# Reading a Nanobody Interface Through Its Mutants

The target is a Roadblock/LAMTOR2 domain-containing protein from Neisseriaceae: MDSNVRMIELTLQDLNASSSDITASALISSDGLPIATALPHDVIADRVGGMTAALLALGNRATRELRCGTMSQVTVQGDDGLIVLVQASPESLLIITAKHEAKLGLILLSARQAVKQMSEWIEE

The starting binder is a nanobody: QLQLVESGGGLVQAGGSLRLSCTASGSYTLPGWFRQGPGKEREFVAYINNGGSIIYYADSVKGRFTISRDNAKNTLYLQMNSLKSEDTAVYYCAAHDVAADGALVWGKGTRVTVSS

Computed backbone of the complex, before any changes:
């Protein structure tokens, strides 16, 4: 267990290091608990967990209400950054923050690769 | 398919040193060393990323073990110094196979026995 969480943390750190545009990442359970994080020192992991759960809940509600099918990702564009949330496993989500200039397609590609690598440590 | 082959295990007296090697047959990412002692679960030992810029050790081995890699030989090393009886274990390398969409691959392991 501790070894699996350690490898997930290291995968997140490697994800951040793989691109100068990626600033933070975390793996969050579907109920909002941080599983593993690679966040700046001044960012509170439990708050990221809560924000991720809220985005998931709102995204699912929105796609249902507007008949857009099953939610696959959430993207939030701010003036100084980009937030991307993608499904990592049936019970967990990957959240990534990136610079405003980041190319969303490249971020999603890196996210998919990280999800595949982390899945080996989440599933037995 | 990626194959990982460990070598360098053996019997050593407490306080001694061993160097383990893990040779890979192809491209990999997120390589690390793990170990499984008698009656224990497999545990993380050390990690090094592809660029060598991120290196991490379990607390139990920090300061005594050094992970490194030789990309020309496609080989990962674990230098184990100041060995203790509690370091007795089968040591495994593991990595994600680039050609197989990141599938996790384990070596068969090499046994290290530390005697007093």
């Amino acid at each position: 267990m501790d070894s699996n969480v350690r490898m997930i943390e290291l995968t997140l750190q490697d994800l951040n290091a793989s691109s100068s545009d990626i600033t933070a990442s975390a793996l969050i359970s579907s109920d909002g608990l941080p599983i593993a994080t690679a966040l700046p020192h001044d960012v509170i992991a439990d708050r990221v967990g809560g924000m991720t759960a809220a985005l998931l809940a709102l995204g699912n509600r929105a796609t249902r209400e507007l008949r857009c099918g099953t939610m696959s990702q959430v993207t939030v564009q701010g003036d100084d950054g980009l937030i991307v949330l993608v499904q990592a496993s049936p019970e967990s989500l990957l959240i990534i923050t990136a610079k405003h200039e980041a190319k969303l397609g490249l971020i999603l590609l890196s996210a998919r690769q990280a999800v595949k690598q982390m899945s080996e440590w989440i599933e037995e | 398919q990626l194959q990982l082959v460990e070598s360098g295990g053996g019997l050593v007296q407490a306080g001694g040193s061993l160097r383990l090697s893990c040779t890979a047959s192809g491209s990999y990412t997120l390589p690390g060393w793990f170990r499984q002692g008698p009656g224990k679960e497999r545990e993380f030992v050390a990690y090094i990323n592809n660029g060598g810029s991120i290196i991490y050790y379990a607390d139990s081995v920090k300061g005594r073990f050094t992970i490194s890699r030789d990309n020309a030989k496609n080989t990962l090393y674990l230098q184990m110094n100041s060995l203790k009886s509690e370091d007795t274990a089968v040591y495994y390398c593991a990595a994600h196979d680039v050609a197989a969409d990141g599938a996790l691959v384990w070596g068969k392991g090499t046994r290290v026995t530390v005697s007093s």

Numbering is sequential along each chain and follows no antibody scheme. The site is helical, with target Ser3, Arg6, Met7, Leu10, Gln13 and Asp14 in one stretch and Lys116, Gln117, Glu120 and Trp121 in another. Every structure and binding outcome here is computed rather than measured. Each mutant is compared with its parent, the best design so far.

## 1. Gly102→Tyr

Binder Gly102 only grazes target Glu120. If it becomes tyrosine, which way does predicted binding move? Upward, most likely.

Tyr102 hydrogen-bonds to target Gln113 and lies against Gln113 and Gln117, probably covering surface that glycine leaves bare. This mutant becomes the parent.

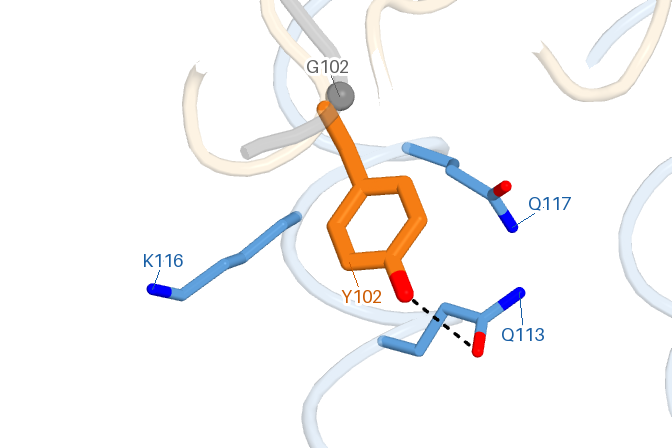
Gly102→Tyr beside target Gln113, Lys116 and Gln117, with the old residue gray, the new orange and the target's blue. Throughout, dashed lines are the polar contacts of just the one model drawn; the text goes by what most predictions agree on, which may be fewer bonds.

## 2. His96→Asp

Binder His96 rests against target Gln117 and Glu120 and hydrogen-bonds to Trp121. With aspartate here, is the complex more or less stable? Much less stable, by prediction.

No reliable pose emerges, but aspartate presumably gives up the ring's contacts while bringing negative charge near Glu120. His96 stays.

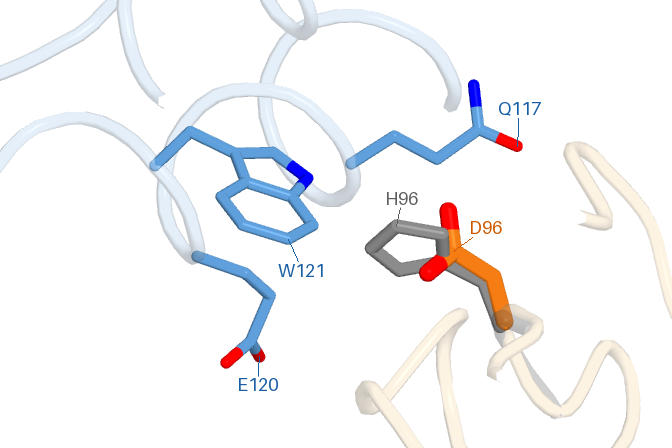
His96→Asp laid onto the parent's pose, with target Gln117, Glu120 and Trp121.

## 3. Asp101→Gln

Binder Asp101 forms salt bridges with target Arg112 and Lys116. What verdict describes the predicted effect of glutamine on binding? Decline, and a steep one.

The mutant's placement is uncertain. A neutral amide cannot form salt bridges, which may explain the loss, and the parent keeps Asp101.

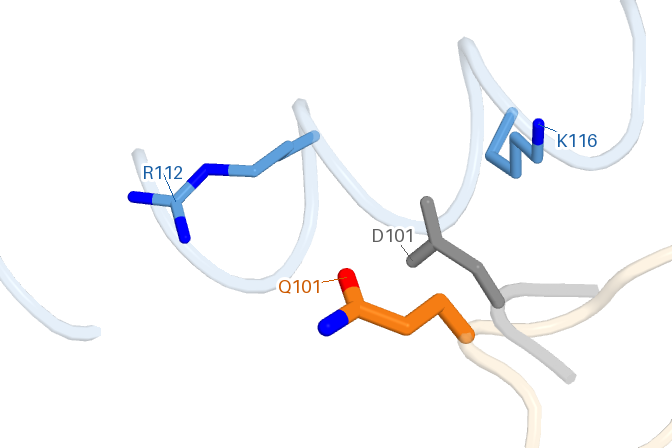
Asp101→Gln with target Arg112 and Lys116.

## 4. Leu30→Gly

Binder Leu30 touches target Thr11, Asp14 and Gln117. Could glycine cost the binder some grip? No, the predicted grip tightens greatly.

Gly30 just brushes target Met7, and binder Thr29 loses its hydrogen bond to target Gln117. However, binder Tyr47 now reaches target Met7, and binder Ile54 reaches target Asp14. Removing the side chain may let the rest of the binder settle more favorably. Gly30 is carried forward.

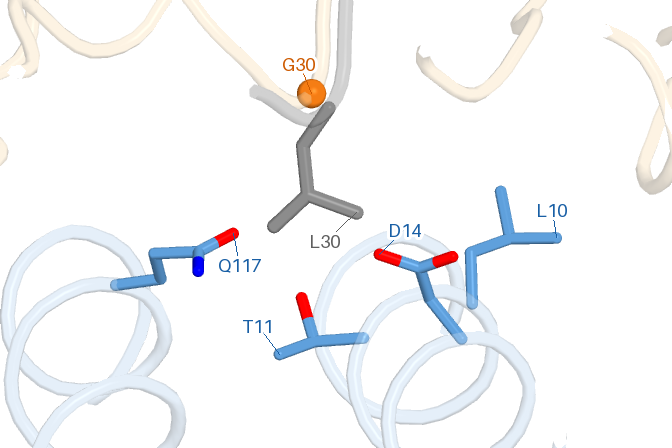
Leu30→Gly with target Leu10, Thr11, Asp14 and Gln117.

## 5. Asn49→Tyr

In this parent, binder Asn49 hydrogen-bonds to target Asp14. Does tyrosine make a weaker binder? Yes, it is predicted to be far weaker.

The model offers no dependable pose, though the large ring plausibly cannot fit where the small amide meets Asp14. Asn49 stays.

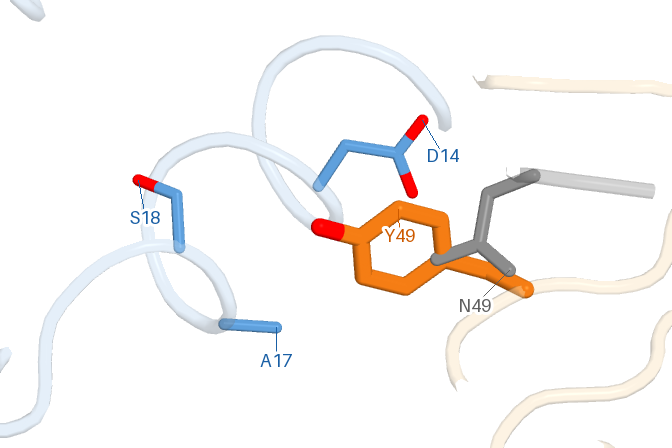
Asn49→Tyr with target Asp14, Ala17 and Ser18.

## 6. Gly30→Ser

Binder Gly30 makes glancing contact with target Met7. Suppose it becomes serine: where does predicted binding go? Sharply downward.

Without a trustworthy pose, the cause is conjecture. Even a small side chain may crowd this spot, or the loop may need backbone angles that favor glycine. The parent stands.

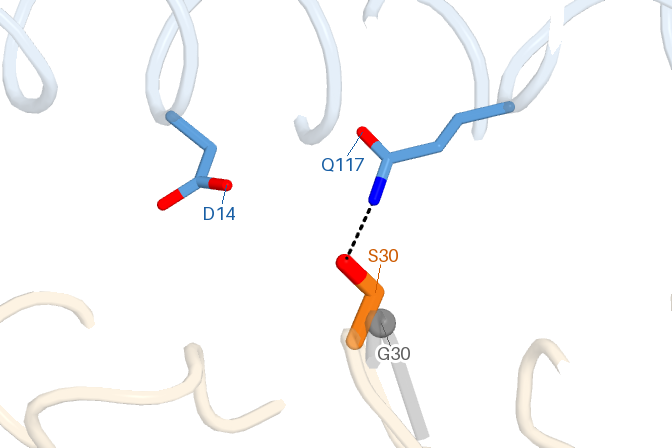
Gly30→Ser with target Asp14 and Gln117.

## 7. His96→Lys

Binder His96 sits against target Gln117, Glu120 and Trp121, hydrogen-bonding to the last. Would lysine make the complex more or less stable? Far less stable, the calculation says.

The binding geometry is unresolved. Since neither charge substitutes for histidine, its flat shape and hydrogen bond probably matter more than pairing with Glu120. His96 remains.

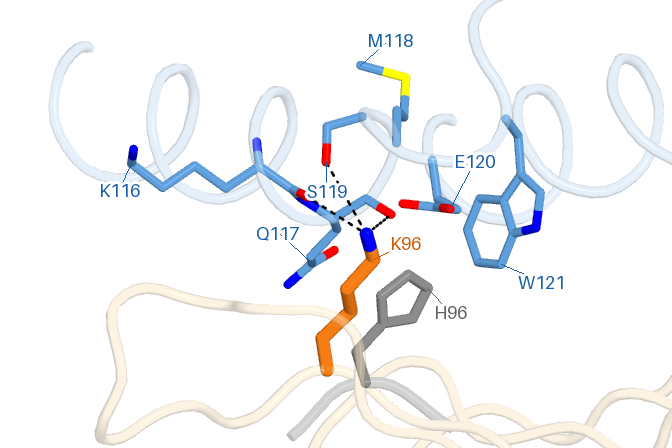
His96→Lys with target Lys116 through Trp121.

## 8. Asp101→Gln

With Gly30 in the parent, binder Asp101 touches target Lys116 and forms a salt bridge with it. What is glutamine expected to bring? Decline, again a large one.

No firm pose results, but losses in two parents suggest that the negative charge matters. Asp101 is retained.

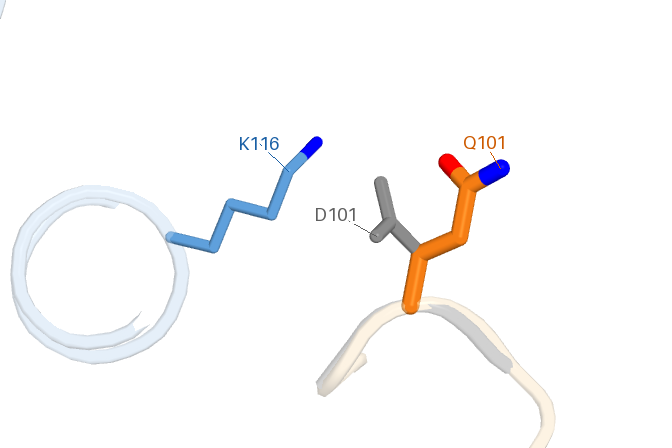
Asp101→Gln laid onto the parent's pose, with target Lys116.

## 9. Asn50→Asp

Binder Asn50 has no lasting contact with the target. Could aspartate loosen the binder's hold? No, the modelled hold tightens.

Asp50 has no steady partner on the target either, so the contacts do not explain the gain. It joins Gly30 and Tyr102 in the parent.

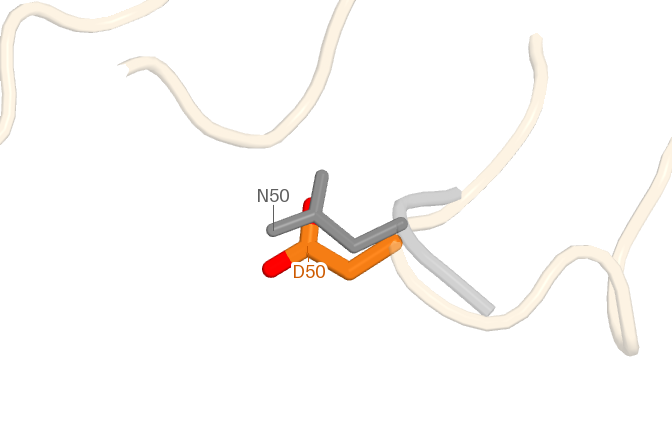
Asn50→Asp, with no target residue near enough to draw.

## 10. Asn49→Asp

Binder Asn49 shares a hydrogen bond with target Asp14. Does aspartate at this position weaken binding? Yes, severely, according to the prediction.

The pose is in doubt. Aspartate matches asparagine in size, but trades a hydrogen-bond donor for a charge that likely repels Asp14. The mutation is dropped.

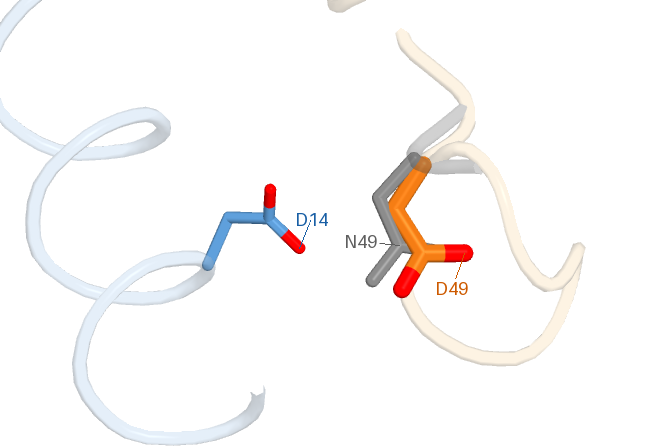
Asn49→Asp laid onto the parent's pose, with target Asp14.

## 11. His96→Asp

Binder His96 still contacts target Gln117 and Glu120 and hydrogen-bonds to Trp121. If the current parent acquires aspartate here, which way does computed binding move? Far downward.

Again the binder cannot be placed reliably. The apparent need for the ring persists despite mutations elsewhere, and histidine is kept.

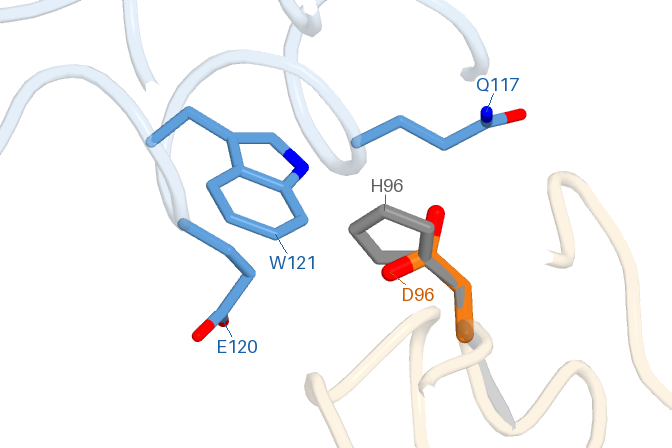
His96→Asp overlaid on the parent's pose, beside target Gln117, Glu120 and Trp121.

## 12. Gly30→Arg

Binder Gly30 now skims target Met7 and Gln117. Is the complex more or less stable with arginine? It is predicted to be much less stable.

Arg30 forms a salt bridge with target Asp14, hydrogen-bonds to Thr11 and touches Gln117. Binder Tyr47 gains a hydrogen bond to target Asp14, while binder Tyr102 loses its packing against target Gln113. Like leucine, arginine may make local contacts at the expense of overall fit. Gly30 stays.

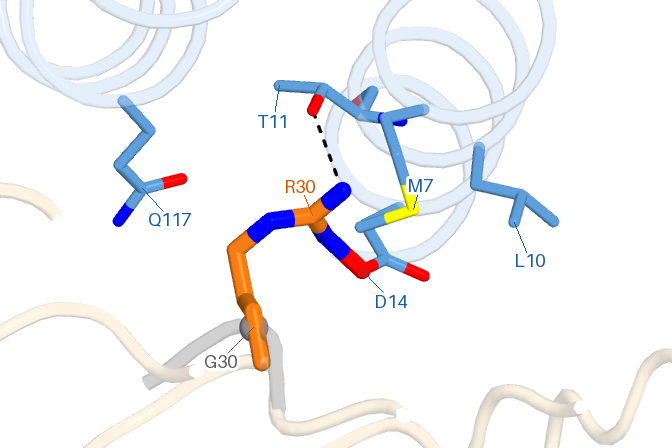
Gly30→Arg with target Met7, Leu10, Thr11, Asp14 and Gln117.

## 13. Asn49→Ser

Binder Asn49 has target Asp14 as its hydrogen-bond partner. Which word sums up predicted binding with serine instead? Decline, by a wide margin.

No convincing pose appears. Serine can donate a hydrogen bond but may fall short of Asp14, so the three replacements suggest that both length and chemistry count. Asn49 remains.

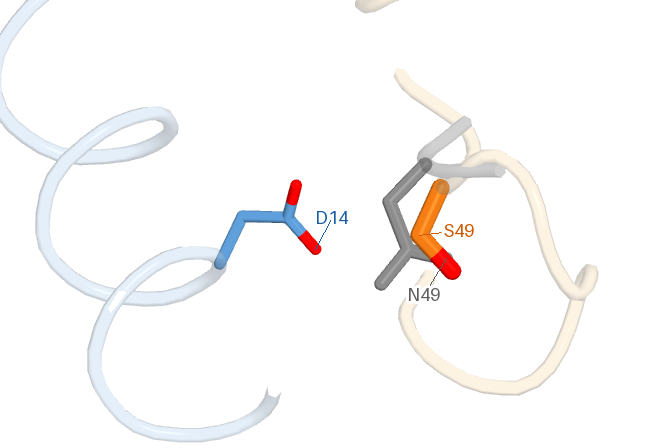
Asn49→Ser with target Asp14.

## 14. Tyr102→Phe

Binder Tyr102 lies across target Gln113, Lys116 and Gln117. Could phenylalanine cost some grip? No, the predicted grip stays about as before.

Phe102 touches the same residues, suggesting that the ring does the work and the hydroxyl adds little. With no clear gain, the parent keeps tyrosine.

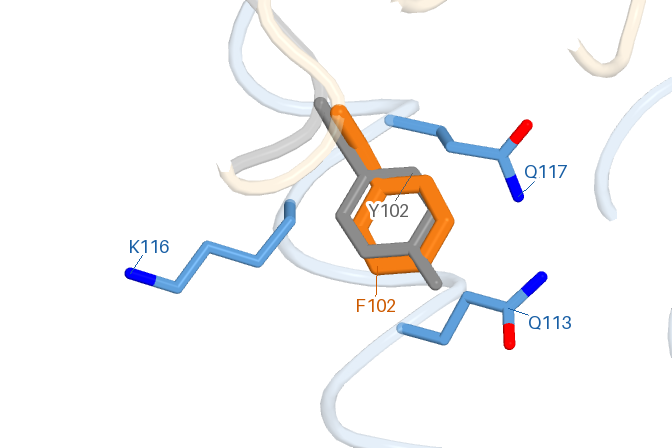
Tyr102→Phe with target Gln113, Lys116 and Gln117.

## 15. Tyr47→Pro

Binder Tyr47 leans on target Met7 and Leu10. Does proline make this a weaker binder? Yes, much weaker in the model.

The pose is unsettled. Proline removes the aromatic cover from these hydrophobic residues and may also distort the binder's strand. Tyr47 stays.

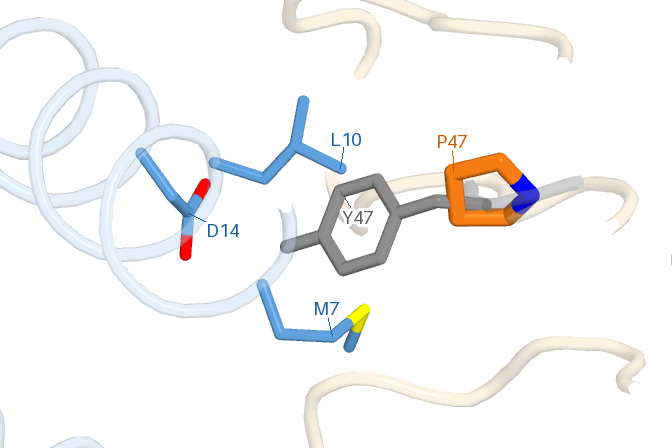
Tyr47→Pro laid onto the parent's pose, with target Met7, Leu10 and Asp14.

## 16. Leu104→Ile

Binder Leu104 nestles against target Glu120 and Trp121. Would isoleucine leave the complex more or less stable? Far less stable, as computed.

Ile104 touches both residues too, so the contacts give no explanation. Branching nearer the backbone may strain the local fit. Leu104 is kept.

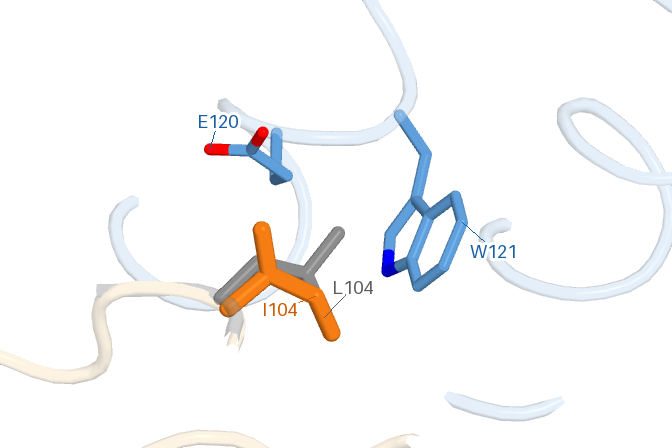
Leu104→Ile with target Glu120 and Trp121.

## What this target wants

The best design of the series carries Leu30→Gly, Asn50→Asp and Gly102→Tyr: QLQLVESGGGLVQAGGSLRLSCTASGSYTGPGWFRQGPGKEREFVAYINDGGSIIYYADSVKGRFTISRDNAKNTLYLQMNSLKSEDTAVYYCAAHDVAADYALVWGKGTRVTVSS

It is predicted to bind far better than the start, and its interface is modelled with confidence.

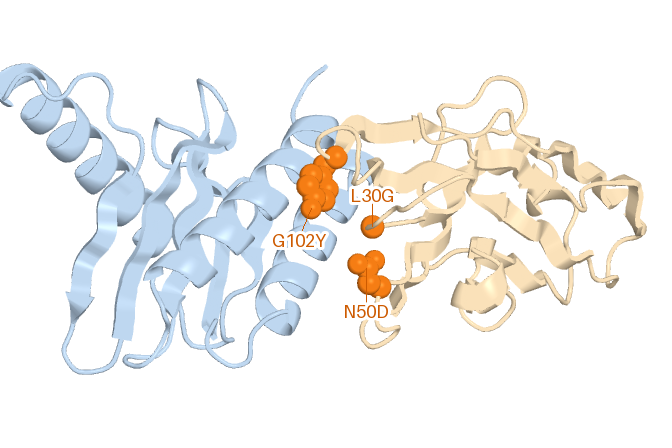
The final complex, with the target pale blue, the binder pale orange and side chains that differ from the start as orange spheres.

Along the target's N-terminal stretch, the predictions favor aromatic and hydrophobic cover. Binder Phe34, Phe44, Tyr47 and Tyr56 together cover target Met7 and Leu10, while binder Ile54 meets target Gln13 and Asp14. The binder adds hydrogen bonds from the Phe44 backbone to target Ser3, from Tyr56 to target Arg6, and from Asn49 to target Asp14. Of these binder positions, only 47 and 49 are tested, and they favor the existing ring and amide.

Along the C-terminal stretch, the predictions favor binder His96 and Leu104 against target Glu120 and Trp121, with the binder's untested Phe34 and Trp106 also touching that tryptophan. They favor an acid at binder position 101 facing target Lys116, and either tyrosine or phenylalanine at 102.

The models also prefer binder Gly30 and Asp50, although these make little or no direct contact. They argue against side chains at 30, even ones that add contacts, and against proline at 47, replacing Asn49, putting a charged residue at 96, neutralizing 101, or moving the branch at 104.